The target is a peptidase M15C domain-containing protein, or possibly a single domain of it. Its binding site is formed mostly by loops and mixes aromatic side chains with charged ones. The binder is a 63-residue miniprotein with three helices. All structures and effects described here are computational predictions, with nothing measured in the laboratory.

Target sequence: MINSRKIDDLLPVVQDKARKFLELCHENDIDILITSTYRDAESQNALYAQGRTQPGKIVTNAKAGESWHNHRCAFDVVPIVNGKACWDTKNPVWQTIGSLGKEAGLEWAGDWKRFKEFPHFQYTGGKTLAQLRNGERVA

Starting binder sequence: QMTEEQFVQLINQLFEAFREGEASPEAIEAAIDILEEWIKEVADDPELKAYFESQLEQLEEEQ

In silico complex, binder last:
């Protein structure tokens, strides 16, 4: 089971954008902690496995779908404010880092219409997960 | 004893499952129940509590 926090585990084109994003944030006096990058399929299915193939309560009947994290195309962050992780998504820093991520060429999941994920940034190269399953590559 | 980062990652993975799979009313209701339990577990951490309350609000909008 793999759940990486290393930028080196992203695709090279995504590493470049992530490093640009960190640079932009630093220039705006915002420190970023990378909390997740590459996840394997086992890690992606952990919630569904709970209470089934793994210990714990059953917490969902929804099977995990494929994730852009599985393809090294996504990473999650948290901004550090006054030396502490800022998880309050109402804090304006989240809109700021969302904008900086887009300037770096990333898609920000805080912009999604449903099931927003403020920590999540990704680069798809205009592909869908279905296209990747059919052998297309982001880069 | 899960860390703050582990709690956040679990709820984000739940949202990924709902986006990629079917978000049935039963699955949404179960997720609300577990998130309310997690909010009680992190009650002394205002930042993490605020994050979970924000995610709970999104689930409630799906009902």
């Amino acid at each position: 089971m793999i759940n990486s926090r290393k930028i080196d585990d992203l695709l090279p084109v995504v590493q470049d954008k992530a490093r640009k994003f960190l640079e932009l944030c630093h220039e705006n006096d915002i420190d970023i902690l990378i909390t997740s990058t590459y996840r394997d399929a086992e890690s992606q299915n952990a919630l569904y496995a709970q209470g089934r193939t793994q210990p714990g309560k059953i917490v969902t009947n929804a099977k995990a779908g494929e994730s852009w994290h599985n393809h090294r195309c996504a990473f999650d962050v948290v901004p550090i404010v006054n030396g502490k992780a800022c998880w309050d998504t109402k804090n304006p820093v989240w809109q700021t880092i969302g904008s900086l991520g887009k300037e770096a060429g990333l898609e920000w999941a805080g912009d999604w219409k449903r099931f927003k994920e403020f920590p999540h940034f990704q680069y798809t190269g205009g592909k869908t997960l279905a296209q990747l399953r059919n052998g297309e590559r982001v880069a | 004893q899960m860390t703050e980062e582990q709690f956040v990652q679990l709820i984000n993975q739940l949202f990924e499952a709902f986006r990629e799979g079917e978000a049935s009313p039963e699955a949404i209701e179960a997720a609300i129940d577990i998130l309310e339990e997690w909010i009680k577990e992190v009650a002394d951490d205002p930042e993490l509590k605020a994050y979970f309350e924000s995610q709970l609000e999104q689930l409630e909008e799906e009902q």

In the starting model, binder helix 1 runs past the target's Arg5, Arg39, Leu47, Trp87, Trp112, Phe115 and Glu117. Helix 2 reaches target Val59 and Phe115, and helix 3 lies against target Trp87 to Thr89, Arg114 to Lys116, and Pro119. Each trial makes one substitution in the parent sequence, meaning the best design so far, and is compared with that parent.

Trial 1 makes E16Q in helix 1, and predicted affinity is essentially unchanged. Binder Glu16 forms a salt bridge with target Arg39 and a hydrogen bond to Gln44, but also sits near the like charge of target Glu117. The neutral glutamine instead hydrogen-bonds to the backbone of target Glu66 and rests against Ser67. Losing an attraction and a repulsion together may roughly cancel out. The parent keeps Glu16.

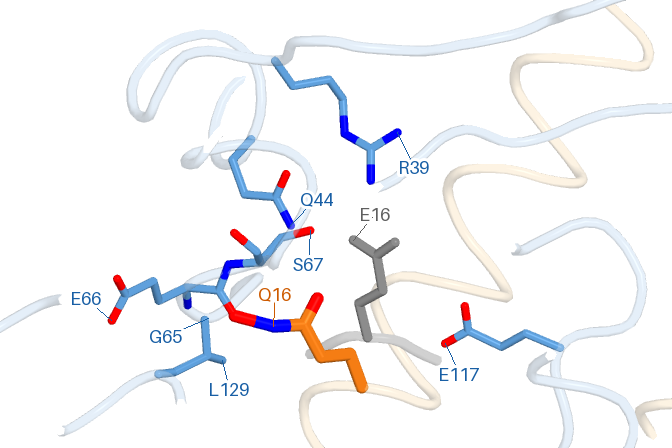
E16Q near target Arg39, Gln44, Glu66, Ser67 and Glu117, with the old side chain in gray, the new one in orange and target residues in blue. Only one of the repeated predictions is pictured each time, with dashes for its possible hydrogen bonds; the discussion ignores those that don't recur across predictions.

Trial 2 introduces V8S in helix 1, and computed binding goes down sharply. Binder Val8 lies against target Trp87, whereas the serine variant yields no reliable model of the complex. A small hydroxyl-bearing side chain is probably a poor replacement for valine's nonpolar surface beside an indole ring. Val8 stays.

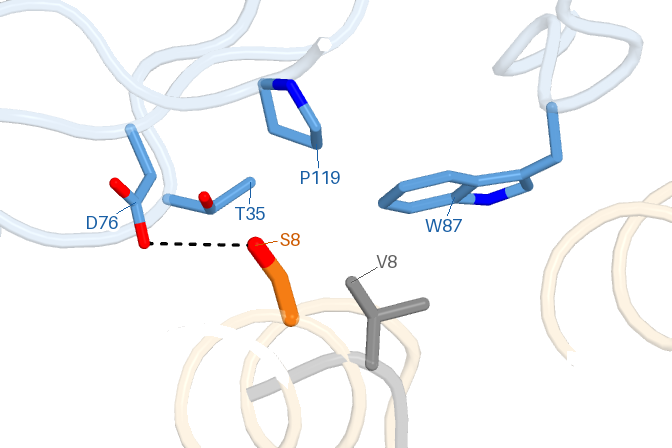
V8S beside target Thr35, Asp76, Trp87 and Pro119.

In trial 3, A31I in helix 2 gives a much poorer predicted binder. Binder Ala31 only grazes target Val59, and with isoleucine the binder can no longer be placed with confidence. The branched side chain may need more room than is available, or may disturb the helix, although no contacts are available to test either idea. Alanine is retained.

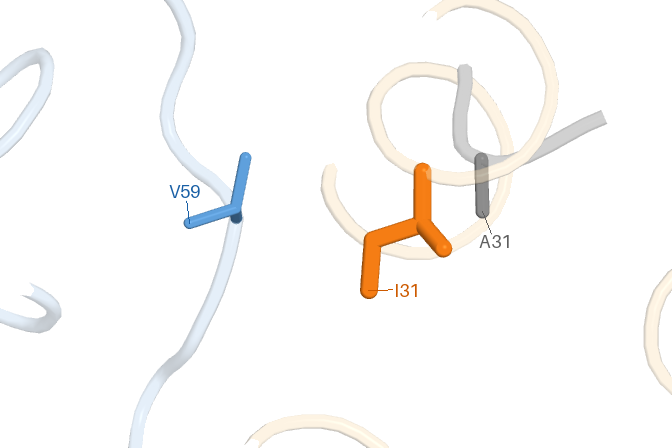
A31I next to target Val59.

With R19H in helix 1, trial 4 shows higher predicted affinity. Binder Arg19 contacts target Trp112 and Phe115, hydrogen-bonds to the Phe115 backbone and pairs with Glu117. Histidine keeps only the Trp112 contact. Nearby, binder Gln13 now meets target Arg39, and binder Glu16 trades its hydrogen bond to target Gln44 for one to the Trp68 backbone and a contact with Ser67. The compact ring may let this part of the helix settle more favorably, outweighing the lost salt bridge. R19H enters the parent sequence.

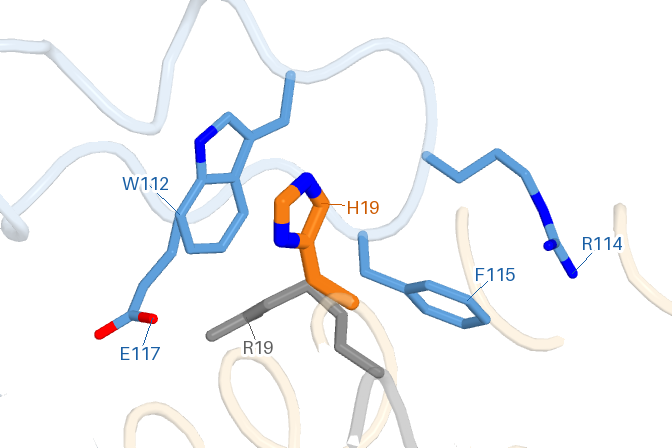
R19H among target Trp112, Arg114, Phe115 and Glu117.

Trial 5 tests E20F in helix 1, and predicted affinity is far lower. Binder Glu20 hydrogen-bonds to target Trp68 and touches Leu129. Phenylalanine lies against both, and against Trp112 too, but cannot make the hydrogen bond. Binder His19 gains a bond to the backbone of target Arg114, while binder Glu22 leaves target Asn61. The result suggests that the polar link to Trp68 is worth more than added aromatic packing. Glu20 remains.

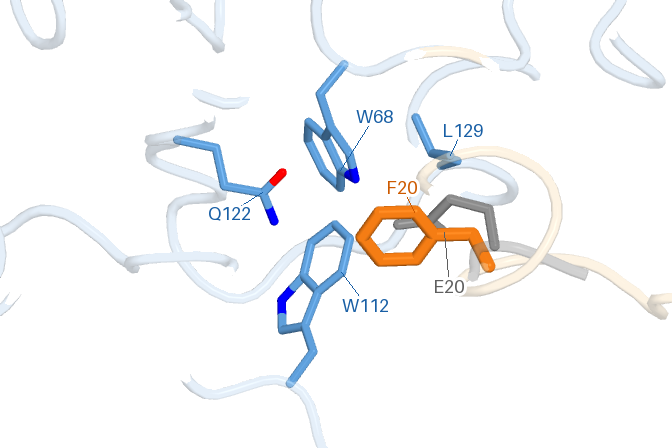
E20F with target Trp68, Trp112, Gln122 and Leu129.

E47N, in helix 3, leaves computed binding about level in trial 6. Binder Glu47 rests on target Trp87 and hydrogen-bonds to the backbone of Trp87 and Asp88. Asparagine keeps the ring contact and bonds to the backbone of target Ala85 and Trp87. Some contacts with target Lys57 and Asn61 disappear elsewhere, at no evident net cost. Hydrogen bonding to this loop appears to matter more than charge. The parent is unchanged.

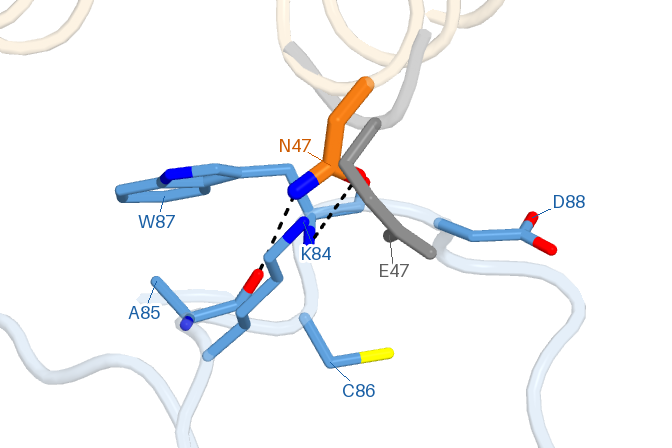
E47N along target Ala85, Cys86, Trp87 and Asp88.

Trial 7 makes H19Y in helix 1, and computed binding goes down by a wide margin. Like the binder's histidine, tyrosine lies against target Trp112. Elsewhere, the binder gains contacts with target Ile58 and Val59 and loses others with Leu47, Lys57 and Asn61. The local contact does not explain the drop, though the larger ring may shift the binder. Histidine, which outranks both arginine and tyrosine here, is kept.

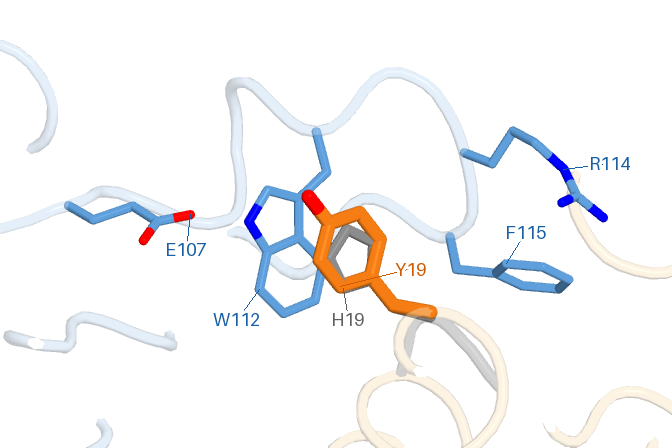
H19Y near target Glu107, Trp112, Arg114 and Phe115.

The A30Q variant of trial 8, altered in helix 2, is a far poorer predicted binder. Binder Ala30 sits against target Lys57, while glutamine merely brushes Ile58 and Asn61. The salt bridge from binder Asp33 to target Lys57 is lost, and new contacts from helix 1 to target Val59, Ala62 and Trp87 do not compensate. A small side chain plausibly lets helix 2 approach the Lys57 loop more closely. Ala30 stays.

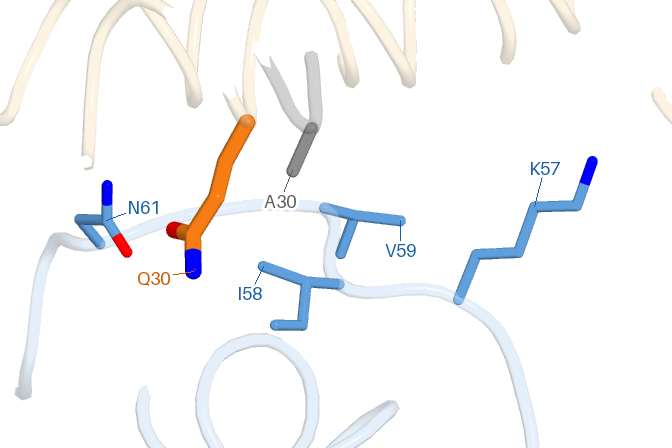
A30Q facing target Lys57, Ile58, Val59 and Asn61.

Trial 9 introduces Q9T in helix 1, with no appreciable change in predicted affinity. Binder Gln9 hydrogen-bonds to target Asn3 and Ser36, whereas the shorter threonine makes only glancing contact with Asn3 and Arg39. These hydrogen bonds seem to contribute little, perhaps because water can satisfy the same groups. The parent keeps glutamine.

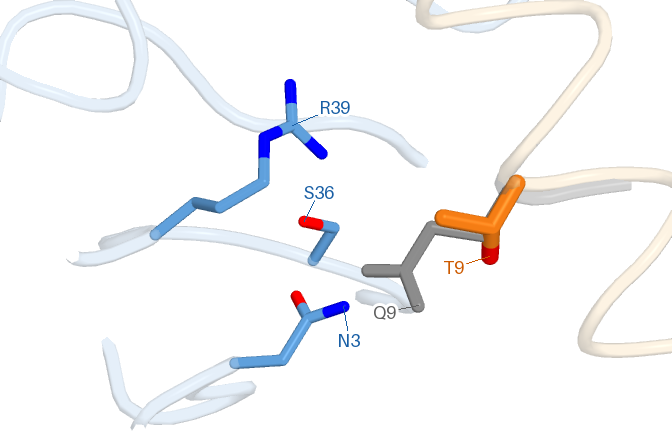
Q9T beside target Asn3, Ser36 and Arg39.

In trial 10, E16S in helix 1 makes computed binding go down steeply. In the current parent, binder Glu16 pairs with target Arg39, lies against Ser67, and hydrogen-bonds to both Ser67 and the Trp68 backbone. Serine replaces all of this with a hydrogen bond to target Glu117. Since glutamine was tolerated in the starting design, the likelier cause is lost reach toward Ser67 and its neighbors, more than lost charge. Glu16 is retained.

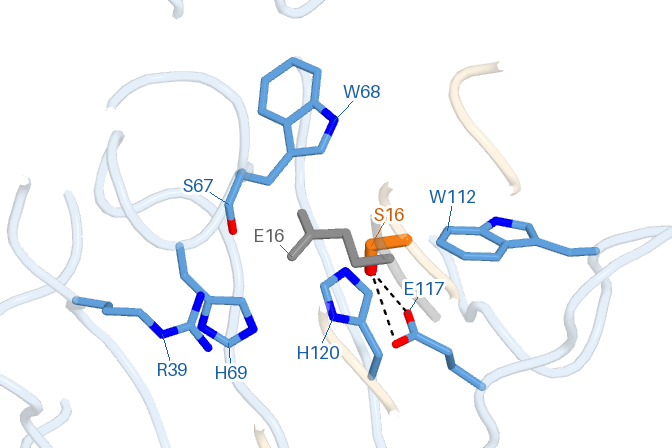
E16S amid target Arg39, Ser67, Trp68 and Glu117.

Trial 11 places E47Y in helix 3, and predicted affinity is much lower. Tyrosine still touches target Trp87 but makes neither of the backbone hydrogen bonds formed by binder Glu47. Contacts also rearrange elsewhere, including a new salt bridge from binder Glu37 to target Lys57. Taken with the tolerated asparagine, this suggests that position 47 needs a polar group placed to bond with the loop backbone. The substitution is discarded.

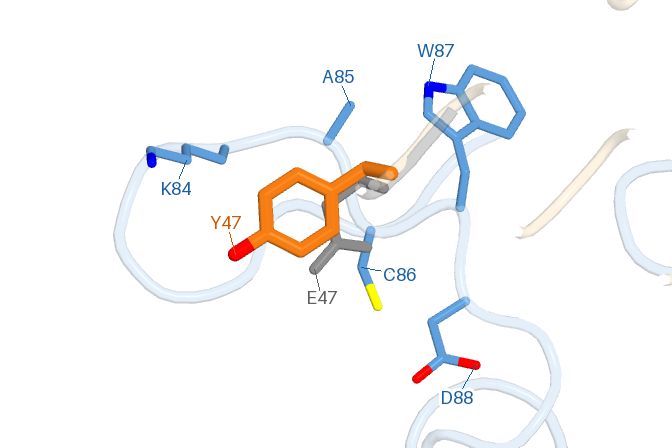
E47Y against target Ala85, Cys86, Trp87 and Asp88.

A27R in helix 2 produces a much poorer predicted binder in trial 12. Binder Ala27 is in faint contact with target Ile58 and Val59, and arginine extends to hydrogen-bond with the Asn61 backbone. Helix 1 contacts then change, with binder Gln9, Gln13 and Leu14 leaving target Asn3, Leu47 and Val59, respectively, as others form. Accommodating the long side chain may displace the binder more than the new bonds can repay. Ala27 remains.

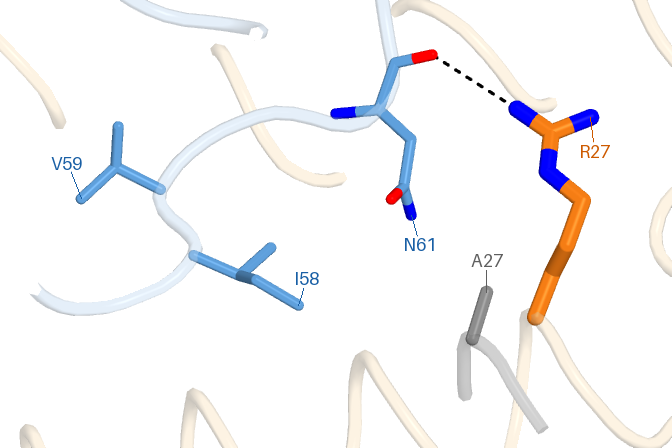
A27R by target Ile58, Val59 and Asn61.

Trial 13 makes E62D in helix 3, and computed binding goes down. Binder Glu62 and its aspartate replacement both form a salt bridge with target Arg114 and touch Phe115, so the contacts do not account for the difference. The shorter side chain might make them with less favorable geometry, and aspartate generally suits helices less well. Glutamate is kept.

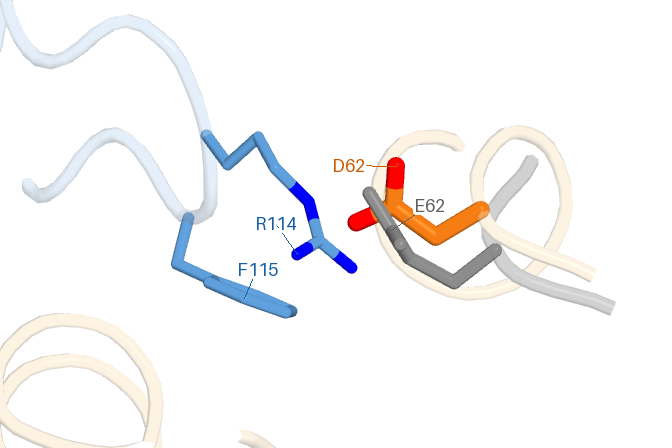
E62D with target Arg114 and Phe115.

With E16A in helix 1, trial 14 gives far lower predicted affinity. Alanine cannot form the polar interactions that binder Glu16 makes with target Arg39, Ser67 and Trp68, and no dependable bound arrangement emerges. The glutamine, serine and alanine results together point to a need for a long polar side chain at this position. The parent keeps Glu16.

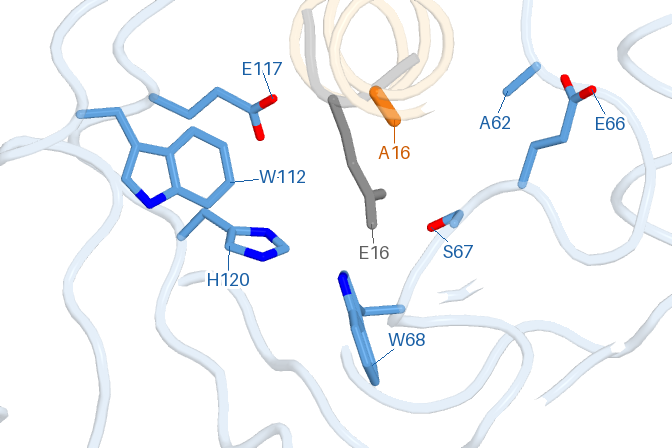
E16A near target Ser67, Trp68, Trp112, Glu117 and His120.

In trial 15, Q13V in helix 1 yields a poorer predicted binder. Binder Gln13 lies against target Arg39 and Leu47, while valine touches Thr60 instead. Helix 1 gains contacts with target Val59 and Ala62, but binder Ala30 loses target Lys57. The short, branched side chain presumably cannot span the space that glutamine occupies. Gln13 stays.

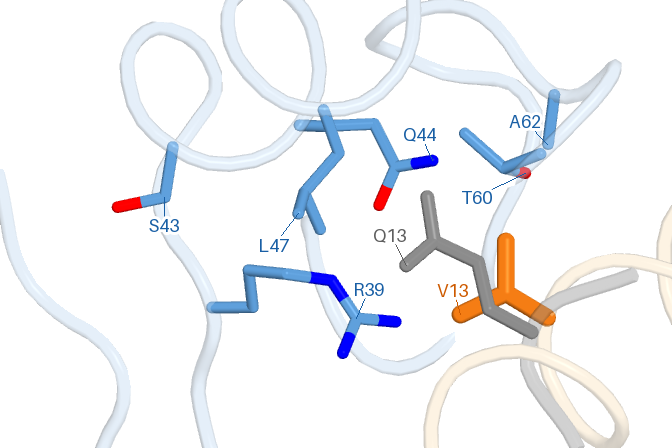
Q13V among target Arg39, Leu47, Thr60 and Ala62.

Trial 16 tests I28K in helix 2, and computed binding goes down markedly. Binder Ile28 only skims target Phe115, and lysine has no consistent partner on the target. The binder gains contacts with target Arg114 and Arg133 but loses others with Leu47, Asn61 and Phe115. So light a direct contact hardly explains the large effect, and isoleucine may instead support the binder's own helical packing. It is retained.

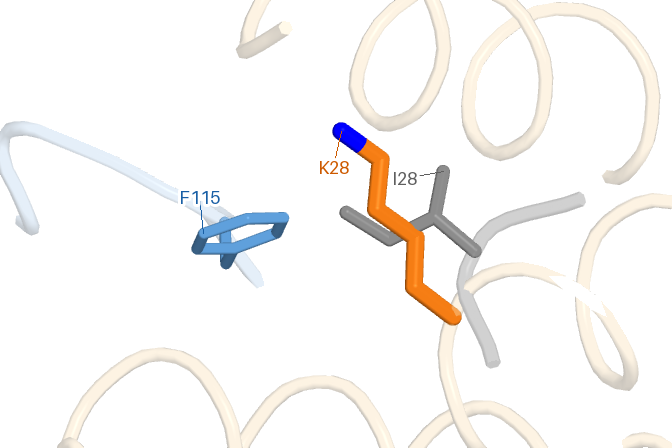
I28K next to target Phe115.

N12I, in helix 1, makes computed binding go up in trial 17. Binder Asn12 touches only target Glu117, whereas isoleucine also reaches Asp76 and Pro119. In addition, binder Glu16 now contacts target Trp112, and binder Tyr51 and Gln55 hydrogen-bond to target Glu117. Isoleucine probably fits the space beside the proline ring more snugly, while neighboring polar residues satisfy the target's carboxylate. N12I joins R19H in the parent sequence.

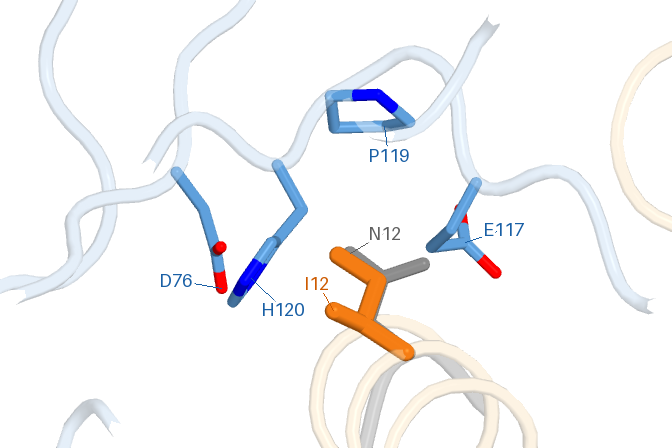
N12I beside target Asp76, Glu117, Pro119 and His120.

Trial 18 makes I12Y in helix 1, and predicted affinity is substantially lower. Tyrosine contacts the same target residues as binder Ile12, namely Asp76, Glu117 and Pro119. However, binder Glu16 leaves target Trp112, and binder Glu47 replaces Ala50 in packing against target Asp88. The ring may be too bulky for a space that isoleucine fits, although the direct contacts do not show this. Ile12 remains.

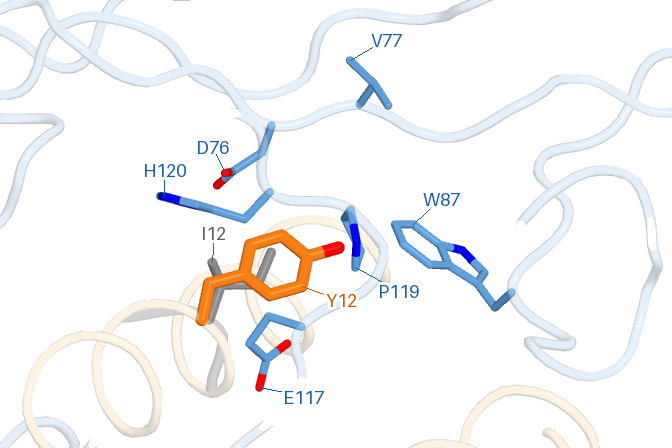
I12Y with target Asp76, Trp87, Glu117 and Pro119.

The Y51I variant of trial 19, altered in helix 3, is a far poorer predicted binder. Binder Tyr51 lies against target Trp87, Glu117 and Pro119 and hydrogen-bonds to Glu117. With isoleucine, the position of the binder becomes uncertain. The loss of the broad ring, its hydroxyl group or both is the likely cause. Tyr51 is kept.

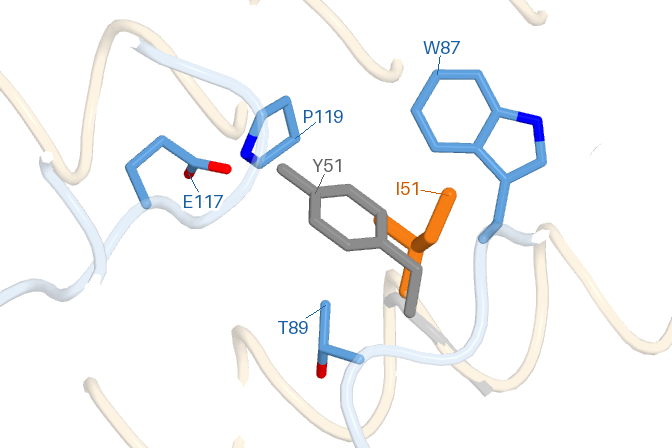
Y51I, laid onto the parent's pose, near target Trp87, Thr89, Glu117 and Pro119.

The best design overall carries R19H and N12I. Its interface is modelled with confidence, and its predicted affinity is much higher than that of the starting design.

Final binder sequence: QMTEEQFVQLIIQLFEAFHEGEASPEAIEAAIDILEEWIKEVADDPELKAYFESQLEQLEEEQ

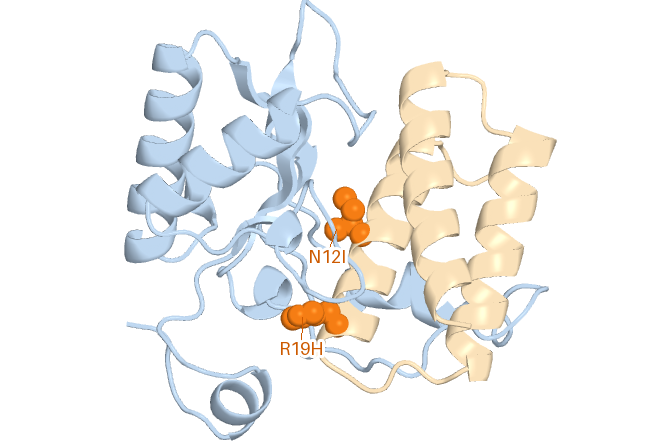
The whole final complex, with the target in pale blue, the binder in pale orange and the side chains that differ from the start as orange spheres.

Against this target, the predictions favor close-fitting side chains around target Trp87, Glu117 and Pro119: nonpolar valine at binder position 8, medium-sized isoleucine at 12 and tyrosine at 51. Around target Ser67, Trp68 and Trp112, they favor a long polar residue at binder position 16, histidine at 19 and a hydrogen-bonding glutamate at 20. Binder position 47 does well with glutamate or asparagine bonded to the backbone of the target's Trp87 loop. Near target Arg39, binder position 13 prefers glutamine to valine, and beside target Arg114, position 62 prefers glutamate to aspartate. Binder position 9 accepts threonine as readily as glutamine. Binder Phe15, Phe18 and Gln58 also cover target Phe115, but their importance is untested.

The predictions argue against enlarging binder alanines 27, 30 and 31, which face the target loop around Lys57 and Val59, and against replacing binder Ile28 with lysine. They also disfavor shrinking binder positions 8, 16 and 51, and placing large aromatic rings at 12, 19, 20 or 47, even though each of those rings finds target residues to touch.